The starting design was a 125-residue nanobody directed at an HTH hxlR-type domain-containing protein from Bacteroidales.

Target: MKYERKIPIDLDCGVTIYQIMVGGKWKPYLINCMNCGLKRPSELLRAIPGATKRVLAQKLNEMEQMGLVTKRLYPETPPRAEYELTETGRSLIPIIRLMDEWGLKHSCLFNEKGQYVGQNHGG

Starting nanobody: DVQLVESGGGLVQPGGSLRLSCAASGRTLSILDTGWFRQAPGKEREFVVAIASLNITIDAVSLEGRFTISRDNAKNTVYLQINSLRPEDTAVYYCASEDTEDNGNILEPENFDYWGQGTLVTVSS

Co-folded model of the target and the binder:
């Protein structure tokens, strides 16, 4: 039995491709952490509050399957795993930084509870 | 063309706390990776803590979470909160920033272009 995709991928829409590869929770954080020099799962987990070991492992696996990172195993005692960005993964850094900068310019539109309140809100 | 000025150093007792400030001029810290390094006499500069894009903070695990970084974009200032001070924390503390978009390992001091002059923290024994 062969299952077809419920929603076809729009390959003429680059934003759709971006969302498939990088969308969802944690992937932009992981990419930025690795760009900062973090390589080990324990270092990545420590740097990303609110993430669990299981969820980060799932995201790293997805990113490897998408060609954004590579995993290397070192035969030490205890064994050590390290992740690195590929050239494709590294190419996302300027995009992620622009999105972060754009968001920060609009942070005043939100109150301390994270609710949208619009410009010039006094509280 | 970025100037960094640290302040807040001084003599403190073991177990005390201290907050250092790093005020920036020339460019905004919101677009820079900014970190704190320290150098004890006769030793190499070592990484303490940094703040990067997406408000990600990275600290040296050997310092056991006693060092916390924060950024105030309105004041263009980065802070280092040091808790549970120990005599081995005695060092000159340096603020450093990096404006490259390329892969820059922020754990390594040679990847930072801009440095403050340092502020001395002395923990009495």
């Amino acid at each position: 039995m062969k299952y077809e995709r419920k929603i076809p991928i729009d390959l003429d829409c680059g934003v759709t491709i971006y969302q498939i590869m990088v969308g969802g929770k944690w992937k932009p954080y992981l990419i930025n952490c690795m760009n900062c020099g973090l390589k080990r799962p324990s270092e990545l987990l420590r740097a990303i509050p609110g993430a669990t070991k299981r969820v980060l492992a799932q995201k790293l696996n997805e990113m490897e399957q998408m060609g954004l990172v590579t995993k290397r195993l070192y035969p030490e005692t205890p064994p050590r795993a390290e992740y690195e960005l590929t050239e494709t993964g590294r190419s996302l850094i300027p995009i992620i930084r622009l999105m972060d900068e754009w968001g920060l310019k609009h942070s005043c539109l939100f109150n301390e509870k994270g609710q949208y309140v619009g410009q010039n809100h006094g509280g | 063309d970025v100037q960094l000025v640290e302040s807040g150093g001084g003599l403190v007792q073991p177990g005390g706390s201290l907050r250092l400030s790093c005020a920036a001029s020339g460019r905004t810290l919101s677009i820079l990776d900014t970190g704190w390094f320290r150098q004890a006499p006769g030793k190499e500069r070592e990484f303490v803590v940094a703040i990067a894009s997406l408000n990600i903070t990275i600290d040296a695990v050997s310092l056991e979470g006693r060092f916390t970084i924060s950024r105030d974009n309105a004041k263009n200032t980065v802070y280092l909160q040091i808790n549970s001070l120990r005599p081995e924390d005695t060092a000159v503390y340096y603020c450093a920033s990096e404006d490259t978009e390329d892969n820059g390992n922020i754990l390594e001091p040679e990847n930072f272009d801009y440095w403050g002059q340092g502020t001395l923290v002395t923990v009495s024994s």

Residues are numbered sequentially along each chain, not by an antibody scheme. All structures and binding effects described here came from computational prediction, not from laboratory tests.

The nanobody sat on a largely helical surface, mainly through CDR2. Its L54 lay against target P28, Y29, I96 and D100, its I56 against Y29, N32 and C33, and its I58 against C36 and L38. Binder D59 formed a salt bridge with target R46, while CDR3 ran along target N35 to G37. This design was the first lead, and each mutant was built on the lead of the moment.

L54->V, I56->F and I58->S together likely disfavored complex formation, and by a wide margin. The mutant had no reliable pose. All three CDR2 residues had rested on the target, so shortening two and enlarging the other may have spoiled a close fit, though no single substitution could be blamed.

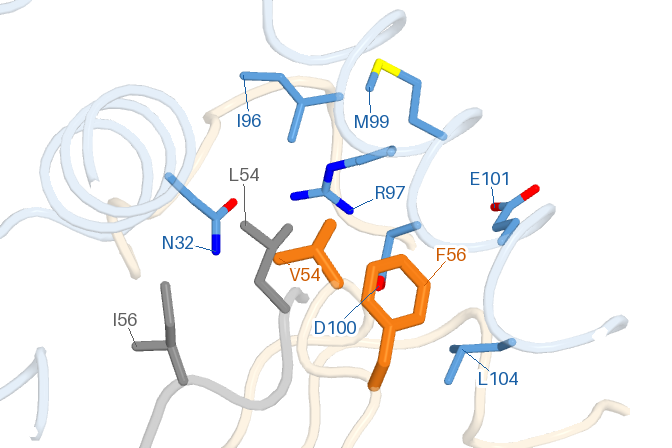
L54->V and I56->F overlaid on the lead's pose near target I96 and D100, with old side chains gray, new ones orange and target residues blue. The close-ups each come from a single predicted structure, whose polar contacts are dashed; a bond that most other predictions lack is treated as absent in the text.

With S53->G, I56->Y and E101->F, binding was expected to fall sharply relative to the current lead. No dependable placement emerged. Binder S53 had hydrogen-bonded through its backbone to target N32, and binder E101 had only grazed target R97. Glycine may have loosened CDR2, or tyrosine may have been too bulky beside target Y29 and C33.

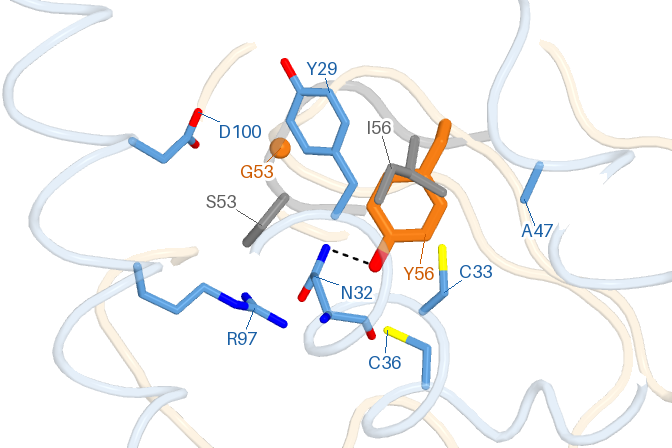
I56->Y and S53->G near target Y29, N32 and C33.

D33->W, L54->N and D59->A were predicted to bind far more loosely than the current lead. The binding mode became uncertain. CDR1 residue D33 had been marginal, but asparagine put a polar group in leucine's largely hydrophobic site, and alanine could not pair with target R46. Either loss could have mattered.

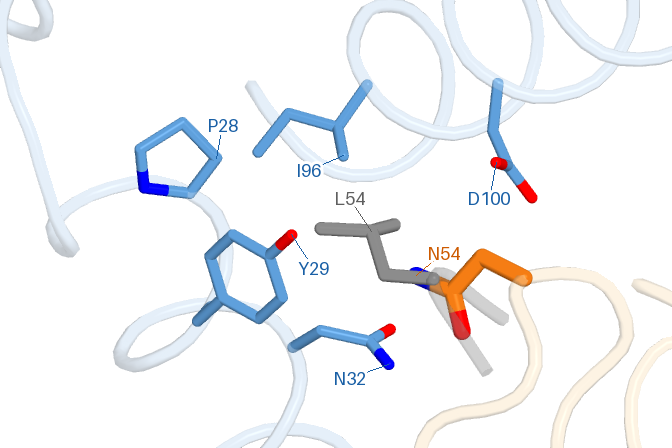
L54->N overlaid on the lead's pose among target P28, Y29, I96 and D100.

D33->E, L54->R and L107->R likely disfavored complex formation strongly. The prediction did not settle on a pose. Binder D33 and CDR3 residue L107 had made only glancing contacts, so suspicion fell on the long, charged arginine at 54, despite the acidic target D100 nearby.

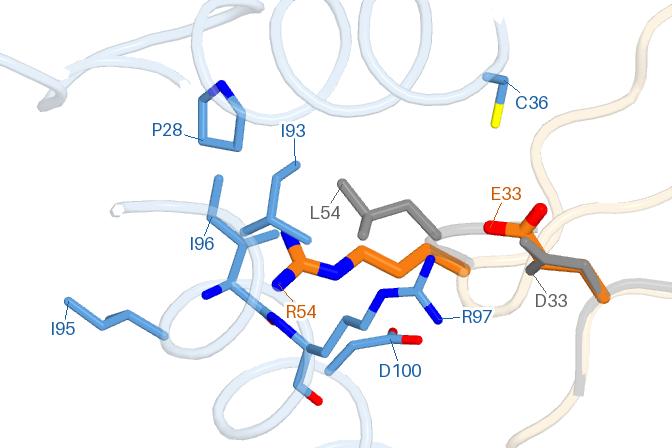
L54->R and D33->E overlaid on the lead's pose near target P28, I96, R97 and D100.

With N105->K alone, binding was expected to decrease relative to the current lead. The CDR3 asparagine had rested on target G37, whereas lysine only brushed N35, C36 and G37. The longer, flexible side chain apparently fitted this stretch less closely.

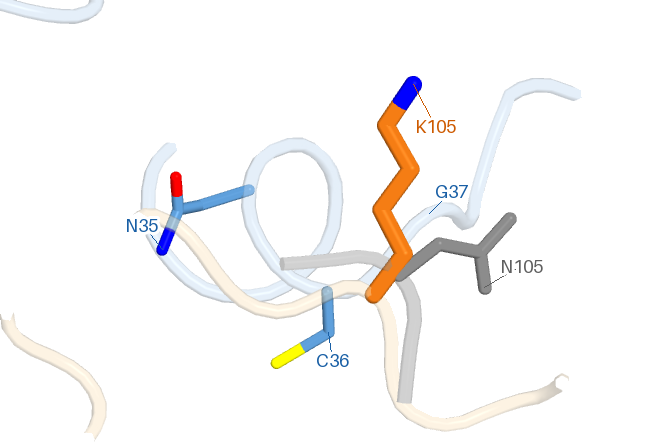
N105->K beside target N35, C36 and G37.

S53->E, D59->N and L107->Q were predicted to be much looser than the current lead. The mutant could not be placed with confidence. Asparagine removed the charge that had paired with target R46, and glutamate at 53 may have brought a negative charge too near target D100.

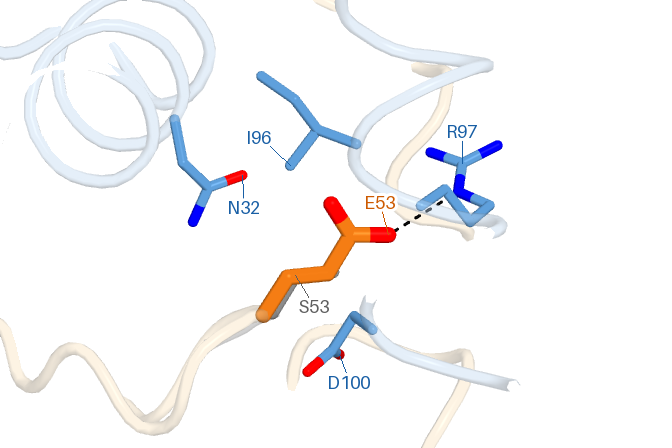
S53->E near target N32, I96, R97 and D100.

D59->V, N105->D and L107->I likely disfavored complex formation. The salt bridge to target R46 disappeared and binder residue 107 lost its light contact, while D105 still lay on target G37. Target R97 gained packing from binder I31 and a salt bridge from binder D99, but also the nearby like charge of binder R27. Losing the R46 pairing was a plausible cost.

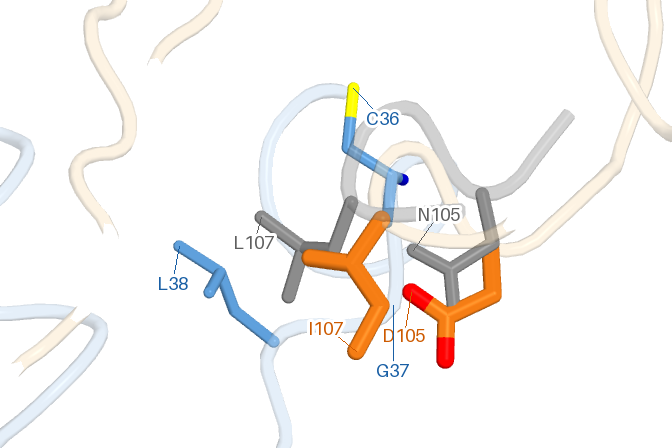
N105->D and L107->I beside target C36, G37 and L38.

With S53->L alone, binding was expected to increase relative to the current lead. Leucine kept the backbone hydrogen bond to target N32 and added packing against N32, I96, R97 and D100, apparently filling space that serine had left open. Binder I31, D99 and R27 approached target R97 as in the previous mutant, which suggested that the leucine's own packing made the difference. This mutant became the current lead.

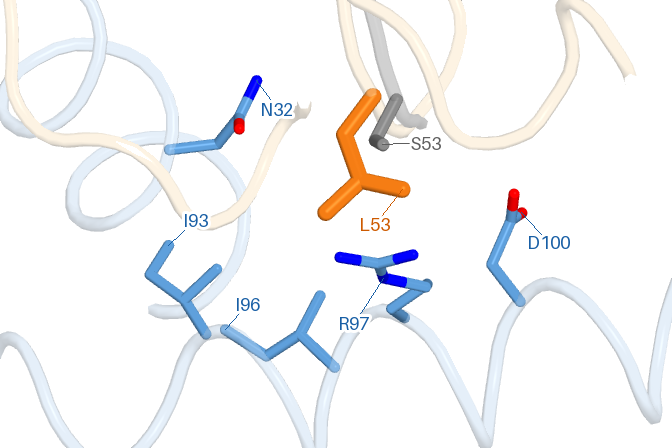
S53->L among target N32, I96, R97 and D100.

E101->Q, D102->Y and N105->D, all in CDR3, were predicted to be looser than the current lead. In that lead, binder E101 lay against target P94 and R97 and formed a salt bridge with R97. Glutamine only skimmed target I93 and R97, Y102 stayed peripheral, and D105 eased off target G37. The thinner contact overall may have explained the drop.

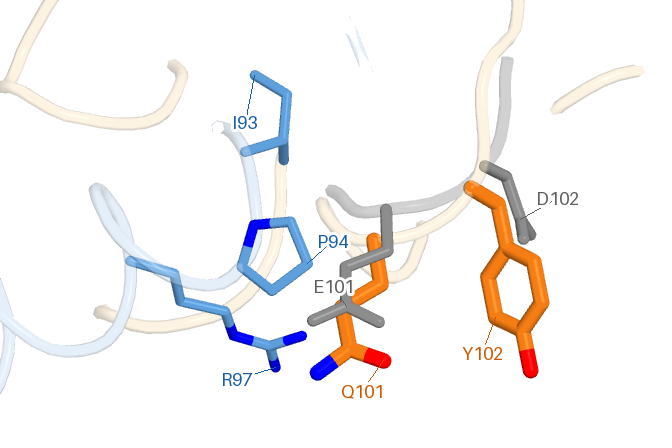
E101->Q and D102->Y with target I93, P94 and R97.

L54->I, I56->F and D102->S likely disfavored complex formation heavily. No trustworthy pose remained. Binder D102 had hardly reached target N35, which pointed toward CDR2. Both substitutions there were hydrophobic, so shape seemed to matter as well as polarity.

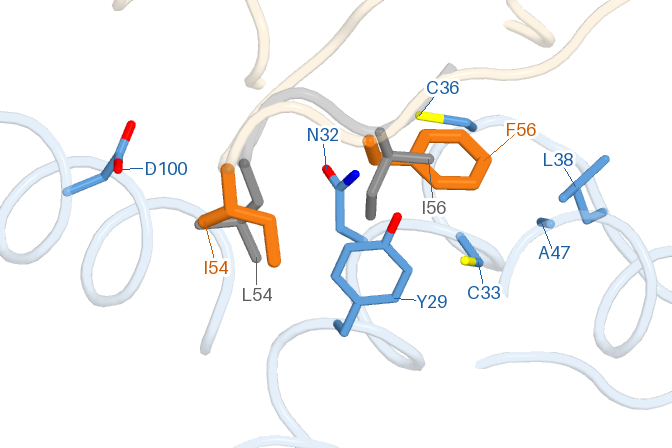
I56->F and L54->I near target Y29, N32, C33 and D100.

With I58->G, D102->E and N105->R, binding was expected to drop far below that of the current lead. The pose was again unresolved. Glycine removed the side chain that had covered target L38, and arginine placed another long cation where asparagine had met target G37.

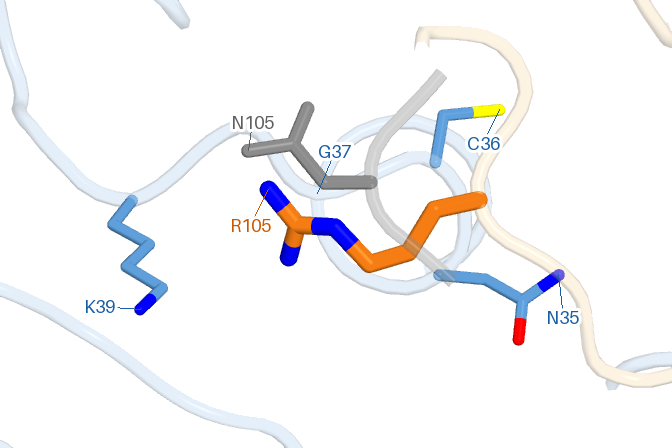
N105->R near target N35, C36, G37 and K39.

L53->G, G104->T and I106->V were predicted to be far looser than the current lead. Glycine kept the backbone hydrogen bond to target N32 but lost all of leucine's packing, and binder I31 and V61 came away from target R97 and R46, respectively. In CDR3, T104 remained marginal and V106 preserved the backbone hydrogen bond to target C36. The emptied space at 53 was the likeliest cause.

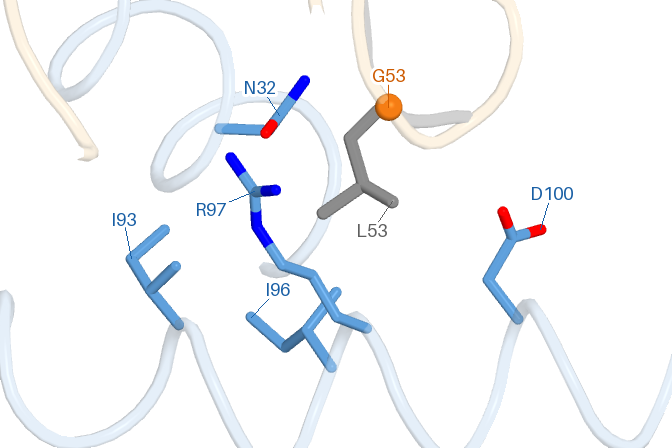
L53->G among target N32, I96, R97 and D100.

A52->V, L54->R and E101->I likely disfavored complex formation severely. The model found no convincing arrangement. Binder A52 had only lightly met target N32 and C36. Arginine again replaced the well-seated L54, and isoleucine could not form a salt bridge with target R97, but the effects could not be separated.

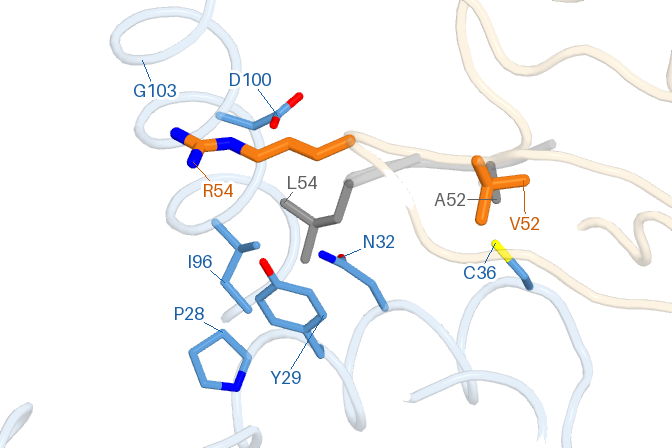
L54->R and A52->V near target P28, Y29, N32, C36 and D100.

With E98->N, E101->T and I106->V, binding was expected to increase relative to the current lead. Binder residue 98 had no lasting target contact before or after, and V106 held target C36 as isoleucine had. T101 stayed on target P94 but gave up the R97 salt bridge, which was evidently dispensable here. Binder T100 also lost a backbone hydrogen bond to target N35, and binder N103 left target R90. The contacts did not explain the gain. All three substitutions were carried forward.

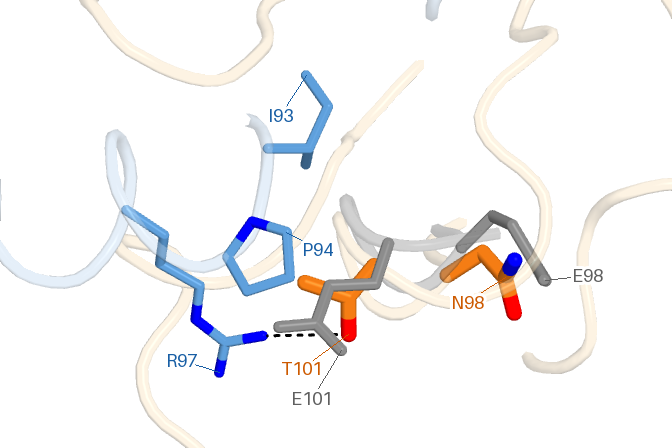
E101->T and E98->N near target I93, P94 and R97.

L32->Y, D33->N and T100->A were predicted to be much tighter than the current lead. In CDR1, Y32 and N33 went from no stable contact to light touches on target R97 and C36, respectively. A100 restored the backbone hydrogen bond to target N35, where threonine had been making only faint contact. Binder L54 regained a backbone hydrogen bond to target D100 and T101 reached target I93. Binder R27 moved away from target R97, although L53 shed its packing on target N32 and D100. The loops may have seated better as a whole, but no substitution was tested alone. All three were kept.

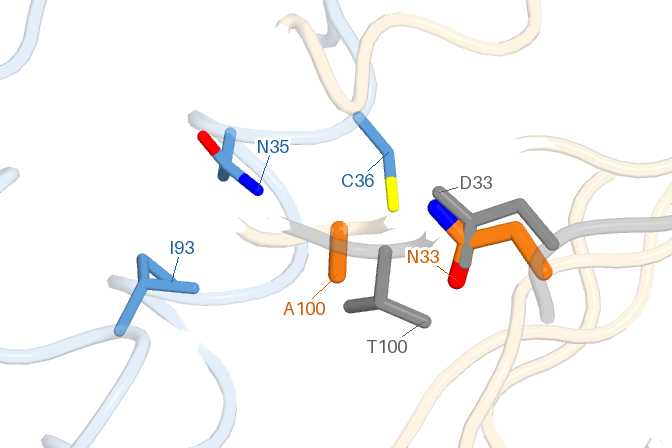
T100->A and D33->N near target N35, C36 and I93.

That mutant was the best design overall, with a confidently modelled interface and far better predicted binding than the start. It carried L32->Y, D33->N, S53->L, E98->N, T100->A, E101->T and I106->V.

Final nanobody: DVQLVESGGGLVQPGGSLRLSCAASGRTLSIYNTGWFRQAPGKEREFVVAIALLNITIDAVSLEGRFTISRDNAKNTVYLQINSLRPEDTAVYYCASNDATDNGNVLEPENFDYWGQGTLVTVSS

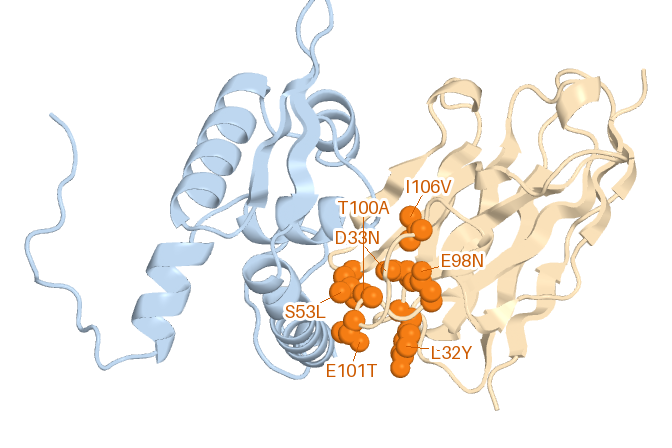
The final complex, with the target pale blue, the binder pale orange and the side chains that differ from the start shown as orange spheres.

The predictions favored an aliphatic CDR2: L54 against target P28, Y29 and I96, I56 against Y29 and C33, and I58 over C36 and L38. Leucine at binder position 53, beside target R97, was the only improvement traced to a single substitution. The best design paired binder D59 with target R46 and binder D99 with target R97, with binder I31 and T101 also holding R97. Its CDR3 used compact residues, A100, N105 and V106, whose backbones hydrogen-bonded to target N35 and C36.

The predictions argued against lysine at binder position 105 and, from combined substitutions only, against glycine at 53, aromatics at 56, shortening I58, removing the charge at 59 and every replacement tried for L54.